The binder covers a surface of the quinol monooxygenase YgiN where helices meet strands and a proline-containing loop. Leucines and phenylalanines give this patch a hydrophobic character, with acidic side chains and arginines among them. The binder is a nanobody of 113 residues. All structures and binding effects described here come from computation rather than measurement.

Target sequence: MIIDLIKFTAKTDCIDSAIRAMKTQTAQNRRDEGCLMSHVFQSGRNPAELYMLLGWENREALEKHLAAPHDAEFRADMDDKIAGPPEFFDWTQLV

Starting nanobody: QVQLQESGGGLVQPGGSLRLSCAASGTLSRFSTLGWYRQAPGKERELVASIYYNVWPYYAESVEGRFTISRDNVKNTLYLQMNSLKPEDTAMYYCRDDNTGSWGQGTQVTVSS

The predicted pose of the binder on its target:
């Protein structure tokens, strides 16, 4: 399983709208071929720090997701809600 | 290790264009962030643009609308299309893999009237 963990730092006045966009994207992601999991988390220490955890069957599934129109729409919707570029973490599941 | 090699720099007049390339070899992940940085004489190295895979492009304010970053994940090549060049863009340009912290050797861009 390919893990894609993404940290978004929302602008302080955009936290709720960013969460709504990420919730919509999570529903879309779960319909993508090869999506094994899609979850959204908020940091308990900093409410502006939001995370999306994605699991993909293989690299081809992740590439198809990144090329999907709904992911491009999500990126455009998020662009004015975040304080800087998202941070990507390349993780491997060990257990 | 990732090995990075820049090319495409040169001398150009103000308002001109250049396209920089960065060829990556070794163990580069496609799902990584690559970036272009520049360093002018007597200044610190600064981020110009970055991209994850081939999405989420980011640009420094000083180059927004003039520069375009792109990435070919089949060729493992990062590009920077530089349009409407200004004398202030004169610098050594480096590519970097943010995941490994590896740097290229740089390519010189000189914008002079």
């Amino acid at each position: 399983m390919i893990i894609d963990l993404i940290k978004f730092t929302a602008k302080t006045d955009c936290i709720d709208s960013a969460i709504r966009a990420m919730k919509t994207q999570t529903a879309q992601n779960r319909r993508d071929e090869g999506c094994l999991m899609s979850h959204v988390f908020q940091s308990g220490r900093n409410p502006a720090e939001l995370y999306m955890l994605l699991g993909w069957e293989n690299r081809e599934a992740l590439e198809k997701h990144l090329a999907a129109p709904h992911d491009a729409e999500f990126r455009a919707d998020m662009d004015d809600k975040i304080a800087g570029p998202p941070e990507f973490f390349d993780w491997t599941q060990l257990v | 290790q990732v090995q990075l090699q820049e090319s495409g720099g040169g001398l150009v007049q103000p308002g001109g264009s250049l396209r920089l390339s960065c060829a990556a070899s070794g163990t580069l992940s496609r799902f990584s962030t690559l970036g272009w940085y520049r360093q002018a004489p007597g200044k610190e190295r600064e981020l110009v643009a970055s991209i994850y895979y081939n999405v989420w492009p980011y640009y420094a304010e000083s180059v927004e609308g003039r520069f375009t970053i792109s990435r070919d994940n089949v060729k493992n090549t990062l590009y920077l299309q530089m349009n409407s060049l200004k004398p202030e863009d004169t610098a050594m340009y480096y590519c970097r893999d943010d995941n490994t912290g590896s740097w290229g050797q740089g390519t010189q861009v000189t914008v002079s009237s």

Numbering runs sequentially along each chain, without an antibody scheme. In the nanobody's CDR1, Arg30 forms a salt bridge with target Glu63, and Phe31 lies against target Arg59, Leu62, Glu63 and Leu66. In CDR2, Tyr52 hydrogen-bonds to target Asp4 and touches Phe88, while Tyr53, Val55, Trp56 and Tyr58 spread across the helices, strands and loop. This design is the first incumbent, the best so far, on which substitutions are made and against which they are judged.

## Step 1: Positions 29, 33 and 52

The predicted effect on binding of changing serine 29 to glutamine, threonine 33 to valine and tyrosine 52 to phenylalanine is negative. In CDR1, Gln29 gives up a faint contact with target Asp90, while Val33 settles against Phe88. Phe52 keeps target Phe88 and gains Leu66, and binder Trp56 reaches Phe74, but the hydrogen bond to Asp4 goes with the hydroxyl. The added packing apparently fails to compensate, though no single substitution can be blamed.

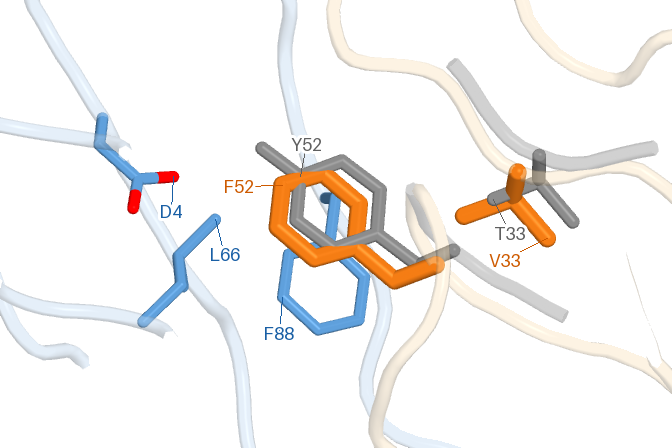
Tyrosine 52 to phenylalanine and threonine 33 to valine near target Asp4, Leu66 and Phe88, with old side chains gray, new ones orange and target residues blue. Throughout, dashed lines are the polar contacts of just the one model drawn; the text follows the consensus of the predictions, so the two can differ.

## Step 2: Positions 31, 52 and 99

Given phenylalanine 31 to leucine, tyrosine 52 to arginine and asparagine 99 to aspartate, the variant is expected to fall far short of the incumbent in binding. No reliable pose emerges, so only the old contacts offer clues. Two interface rings disappear, and an acid arrives in CDR3, where Asn99 grazes target Asp90 and repulsion is plausible.

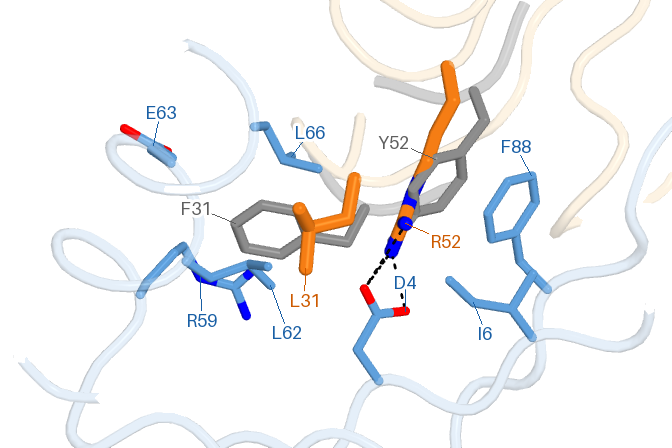
Phenylalanine 31 to leucine and tyrosine 52 to arginine, with target Asp4, Leu62, Leu66 and Phe88.

## Step 3: Positions 52 and 100

With tyrosine 52 to arginine and threonine 100 to serine, the modelled complex seems much more loosely bound. Its geometry is uncertain. Thr100 in CDR3 has no stable target contact, making position 52 the likelier cause. Arginine could in principle pair with target Asp4, but it may replace a ring poorly beside Phe88.

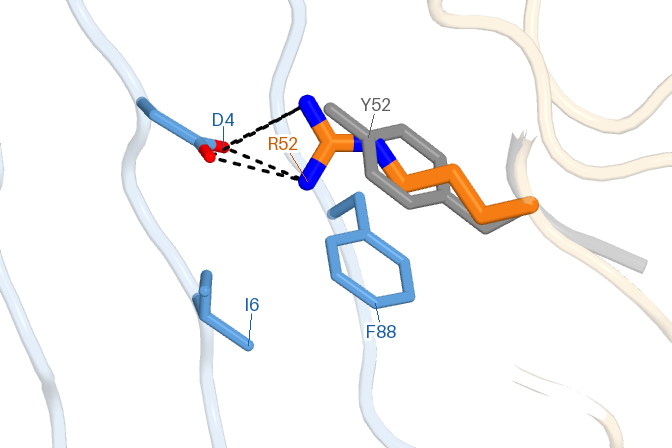
Tyrosine 52 to arginine beside target Asp4, Ile6 and Phe88.

## Step 4: The CDR2 tyrosines

For the variant taking tyrosine 52 to serine, tyrosine 53 to arginine and tyrosine 58 to aspartate, the predicted affinity declines sharply. In the incumbent, Tyr52 covers target Phe88, Tyr53 covers Glu63 and Leu66, and Tyr58 covers Pro85. The variant cannot be placed with confidence, but small or charged groups probably match these largely nonpolar partners badly.

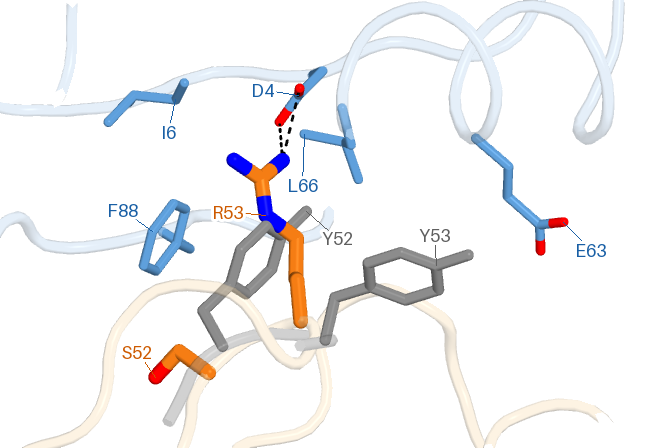
Tyrosine 53 to arginine and tyrosine 52 to serine, with target Asp4, Glu63, Leu66 and Phe88.

## Step 5: Positions 56 and 58

The computed effect of tryptophan 56 to tyrosine and tyrosine 58 to lysine on binding is strongly negative. The broad indole of Trp56 spans target Phe8, Arg75, Pro86 and Phe88. Tyrosine may underfill that space, and lysine offers target Pro85 no aromatic face, although the new contacts remain undetermined.

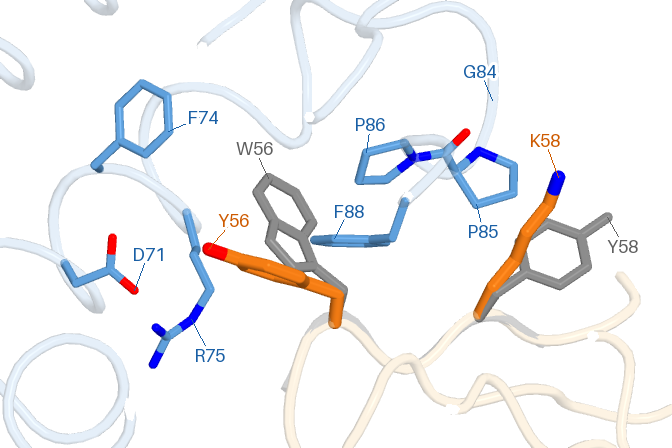
Tryptophan 56 to tyrosine and tyrosine 58 to lysine, laid onto the earlier design's pose near target Arg75, Pro85, Pro86 and Phe88.

## Step 6: Positions 52 and 58

Given tyrosine 52 to alanine and tyrosine 58 to valine, the variant is expected to bind far less well than the incumbent. It finds no convincing orientation. Both replacements are nonpolar, which suggests that hydrophobicity alone is insufficient: reaching target Phe88 and Pro85 may take the length and flatness of a ring.

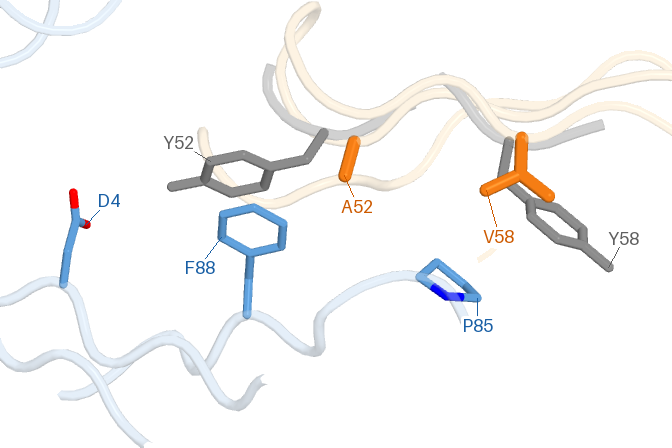
Tyrosine 52 to alanine and tyrosine 58 to valine, with target Asp4, Pro85 and Phe88.

## Step 7: Positions 31 and 52

With phenylalanine 31 to leucine and tyrosine 52 to arginine, the predicted complex seems more loosely bound. This repeats step 2 while leaving binder Asn99 intact, so the pair is unfavorable by itself, perhaps through lost packing on the target helix and Phe88. The milder decline hints that Asp99 adds a penalty, but neither variant has a dependable pose.

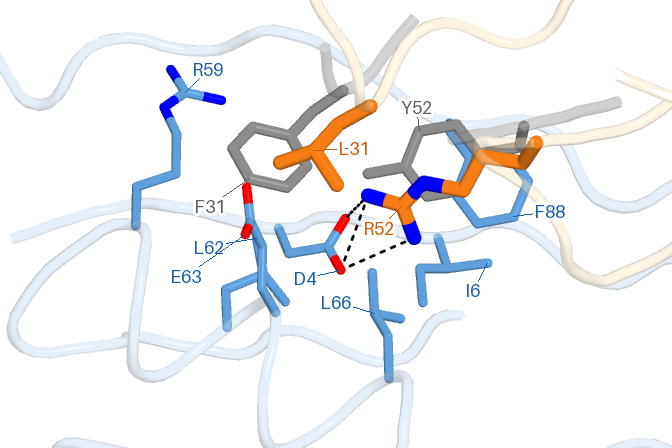
Phenylalanine 31 to leucine and tyrosine 52 to arginine near target Asp4, Arg59, Glu63 and Phe88.

## Step 8: Positions 30 and 100

For the variant taking arginine 30 to lysine and threonine 100 to serine, the predicted affinity improves. Lys30 preserves the salt bridge to target Glu63 with a more compact charged group, and Ser100, like the threonine, makes no lasting contact. These unchanged contacts do not explain the gain. Both substitutions pass into the new incumbent.

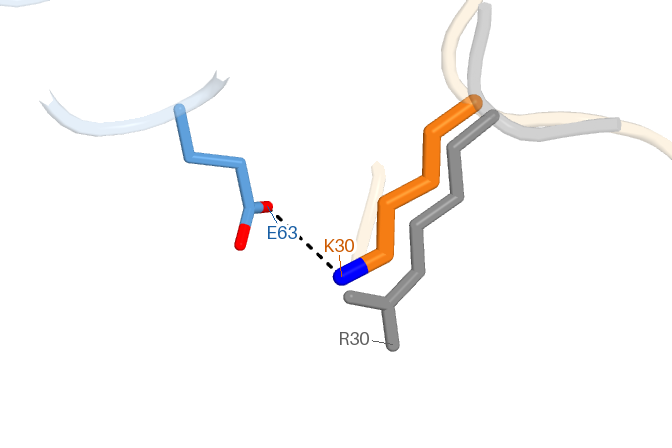
Arginine 30 to lysine beside target Glu63.

## Step 9: Positions 52 and 55

The modelled effect of tyrosine 52 to arginine and valine 55 to leucine on binding is strongly negative. Val55 rests against target Arg75, where a longer branch might crowd the fit. However, the variant has no trustworthy pose, and Arg52 already accompanies losses, so the leucine's own part is unknown.

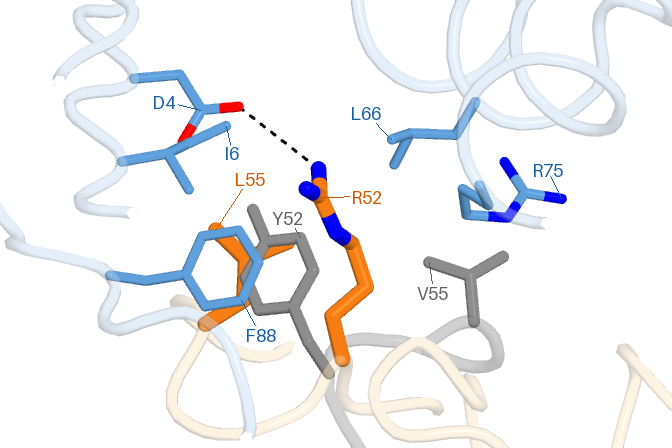
Tyrosine 52 to arginine and valine 55 to leucine, with target Asp4, Arg75 and Phe88.

## Step 10: Positions 29, 54 and 57

Given serine 29 to aspartate, asparagine 54 to threonine and proline 57 to lysine, the variant is expected to surpass the incumbent in binding. Where Ser29 only brushes target Asp90, Asp29 forms a salt bridge with Arg59. In CDR2, position 54 still lacks a steady partner, and Lys57 gains a glancing contact with target Asp79.

In the framework, Leu47 now meets target Pro85, while Glu64 comes near the like-charged target Asp79. Binder Tyr52 loses its hydrogen bond to Asp4, so that bond appears dispensable here. The new salt bridge is a plausible source of the gain, though it is not tested alone. All three substitutions are carried forward.

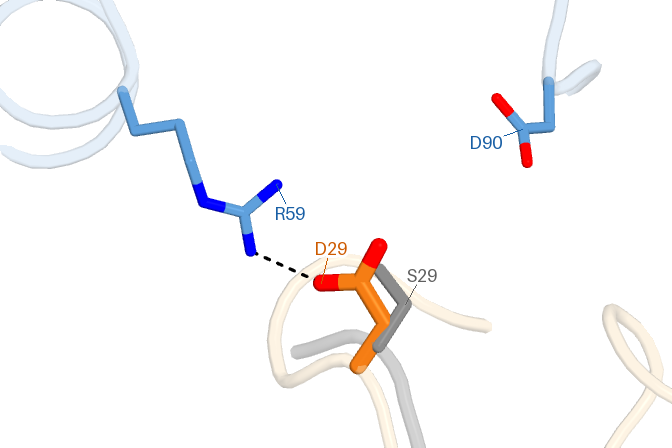
Serine 29 to aspartate, with target Arg59 and Asp90.

## Step 11: Positions 31, 33 and 53

With phenylalanine 31 to isoleucine, threonine 33 to isoleucine and tyrosine 53 to asparagine, the computed complex seems far more loosely bound. In the incumbent, both rings lie on target Glu63 and Leu66, and Tyr53 also hydrogen-bonds to Glu63. Removing them may uncover this helix. Without a credible pose, any effect of Ile33 near target Phe88 stays unclear.

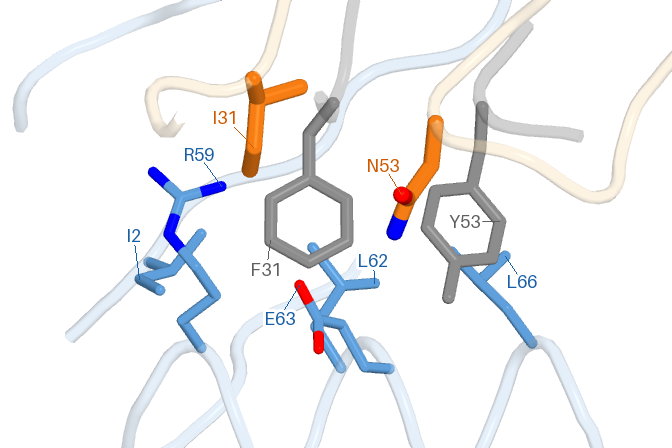
Phenylalanine 31 to isoleucine and tyrosine 53 to asparagine, with target Arg59, Leu62, Glu63 and Leu66.

## Step 12: Positions 33 and 52

For the variant taking threonine 33 to aspartate and tyrosine 52 to tryptophan, the predicted affinity drops steeply. Its arrangement on the target is unresolved. The incumbent's Tyr52 fits against target Leu66 and Phe88, where an indole may be too bulky, and Asp33 could bring a poorly solvated charge close to Phe88.

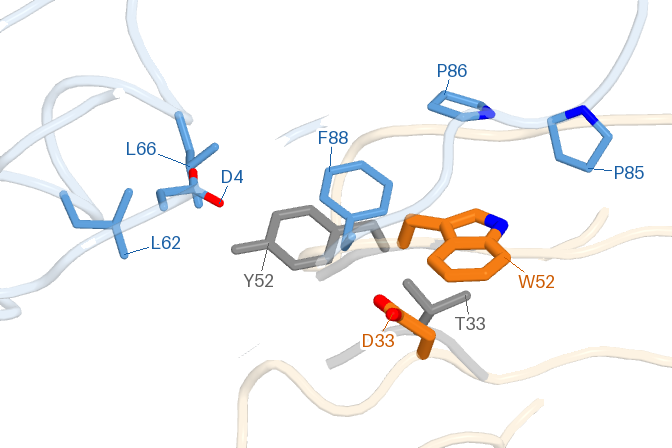
Tyrosine 52 to tryptophan and threonine 33 to aspartate, with target Asp4, Leu66 and Phe88.

## Step 13: Positions 50 and 55

The expected effect of serine 50 to valine and valine 55 to glutamine on binding is strongly negative. Ser50 in CDR2 just reaches target Pro85 and may have little room to grow. Glutamine replaces the compact nonpolar group against target Arg75 with a flexible polar one. Either could matter, and no firm pose distinguishes them.

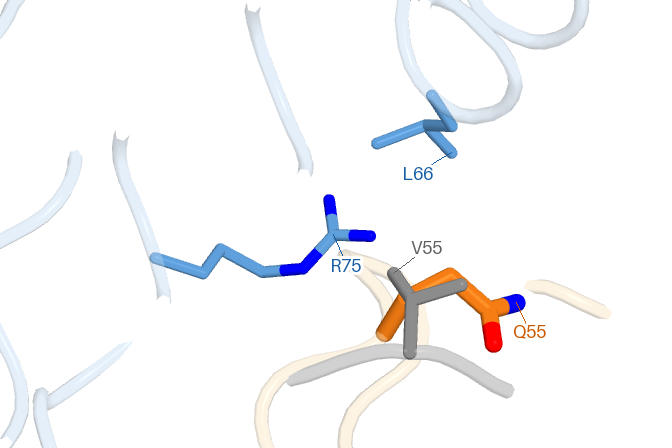
Valine 55 to glutamine near target Leu66 and Arg75.

## Step 14: Other rings at 31 and 52

Given phenylalanine 31 to tyrosine and tyrosine 52 to histidine, the variant is expected to fall far below the incumbent in binding. Tyr31 keeps target Arg59 and hydrogen-bonds to Glu63, but leaves Leu62 and Leu66. His52 retains target Phe88 and also loses Leu66. Binder Asp29 loses its salt bridge and Tyr53 its hold on Glu63, although Tyr58 gains target Ile82. The more polar rings appear to trade a network of contacts for little in return.

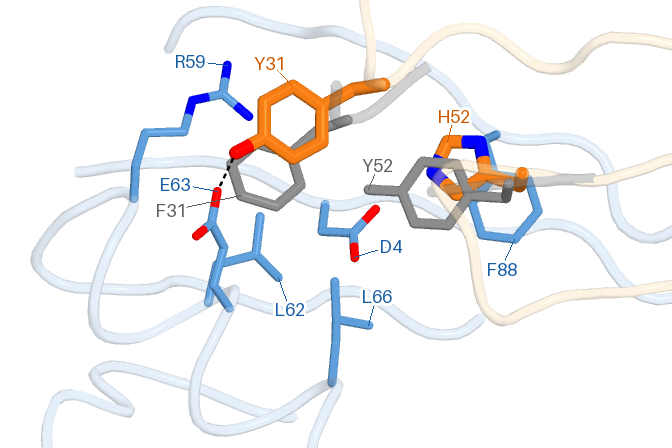
Phenylalanine 31 to tyrosine and tyrosine 52 to histidine, with target Arg59, Leu62, Glu63, Leu66 and Phe88.

## Step 15: Positions 53, 56 and 58

With tyrosine 53 to phenylalanine, tryptophan 56 to tyrosine and tyrosine 58 to serine, the modelled complex seems much more loosely bound. Its pose is doubtful, but Phe53 cannot keep the hydroxyl bond to target Glu63. The smaller Tyr56 probably covers less of the indole's site, which now includes target Phe74 and Met78, and Ser58 offers little to Gly84 and Pro85.

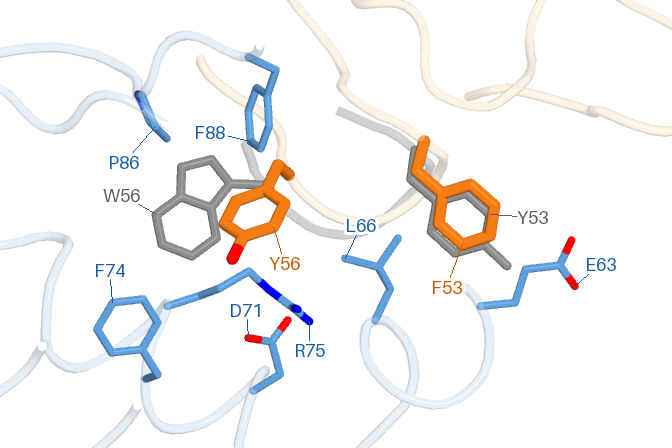
Tryptophan 56 to tyrosine and tyrosine 53 to phenylalanine, with target Glu63, Phe74, Arg75 and Phe88.

## Step 16: Positions 29 and 52

For the variant taking aspartate 29 to asparagine and tyrosine 52 to asparagine, the computed affinity declines greatly. No new contacts can be assigned reliably. Asn29 keeps the acid's shape without the charge that complements target Arg59, and Asn52 is probably too short and polar for target Leu66 and Phe88.

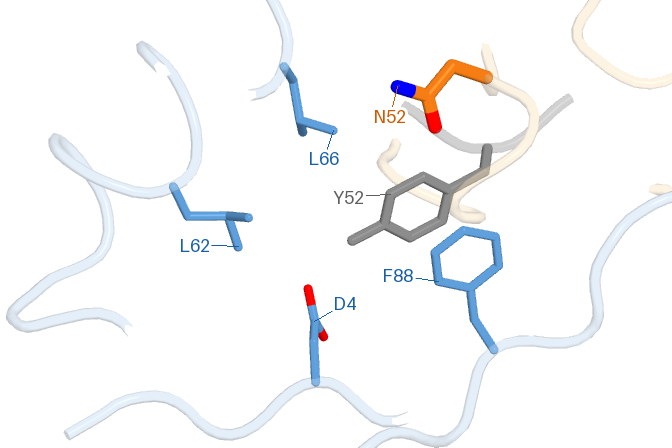
Tyrosine 52 to asparagine near target Asp4, Leu62, Leu66 and Phe88.

## Step 17: Positions 29 and 50

The predicted effect of aspartate 29 to leucine and serine 50 to isoleucine on binding is strongly negative. Leucine cannot form a salt bridge with target Arg59, and isoleucine, like valine in step 13, may crowd the region near target Pro85. With the variant's placement uncertain, both explanations remain tentative.

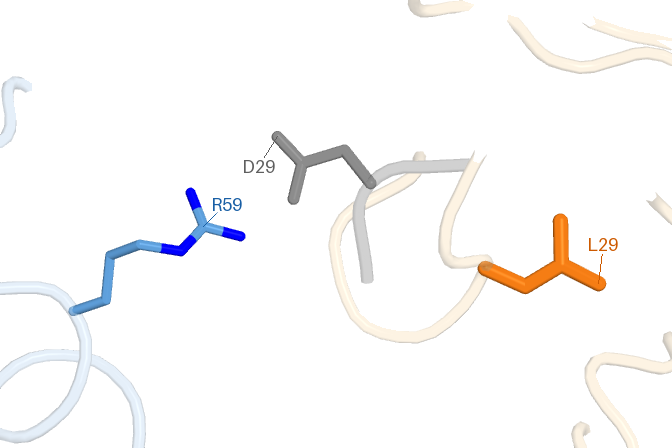
Aspartate 29 to leucine, laid onto the earlier design's pose beside target Arg59.

## The resulting design

The best design overall is the incumbent from step 10. It combines serine 29 to aspartate, arginine 30 to lysine, asparagine 54 to threonine, proline 57 to lysine and threonine 100 to serine. It is predicted to bind far better than the starting nanobody, with moderate confidence in the modelled interface.

Final sequence: QVQLQESGGGLVQPGGSLRLSCAASGTLDKFSTLGWYRQAPGKERELVASIYYTVWKYYAESVEGRFTISRDNVKNTLYLQMNSLKPEDTAMYYCRDDNSGSWGQGTQVTVSS

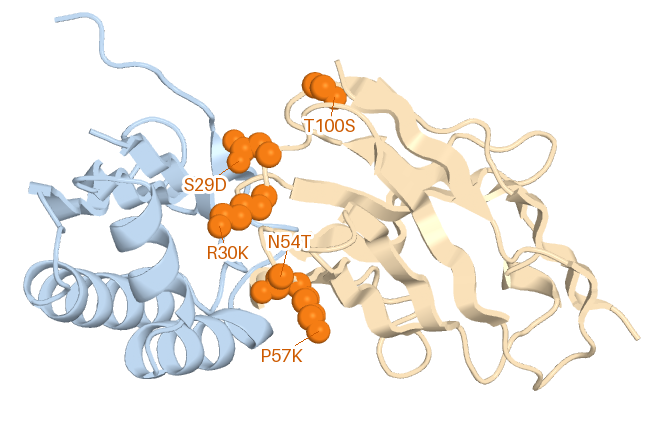
The whole final complex, with the target pale blue, the binder pale orange and side chains that differ from the start as orange spheres.

## What the target asks of a binder

The predictions favor aromatic packing flanked by complementary charges. In CDR1, an acid at 29 pairs with target Arg59, a base at 30 pairs with Glu63, and Phe31 covers the neighboring leucines. In CDR2, Tyr52 spans target Leu66 and Phe88, Tyr53 both packs and hydrogen-bonds at Glu63, and the compact Val55 meets Arg75. Binder Trp56 occupies the broad site around target Phe8, Phe74 and Met78, while Tyr58 and framework Leu47 cover Pro85.

The predictions disfavor variants that replace these rings, even with other aromatics, as well as those that enlarge Ser50 or Val55 or remove the charge of Asp29. Because every step combines substitutions, these preferences are inferences. The favored designs leave the aromatic core intact and adjust the residues around its rim.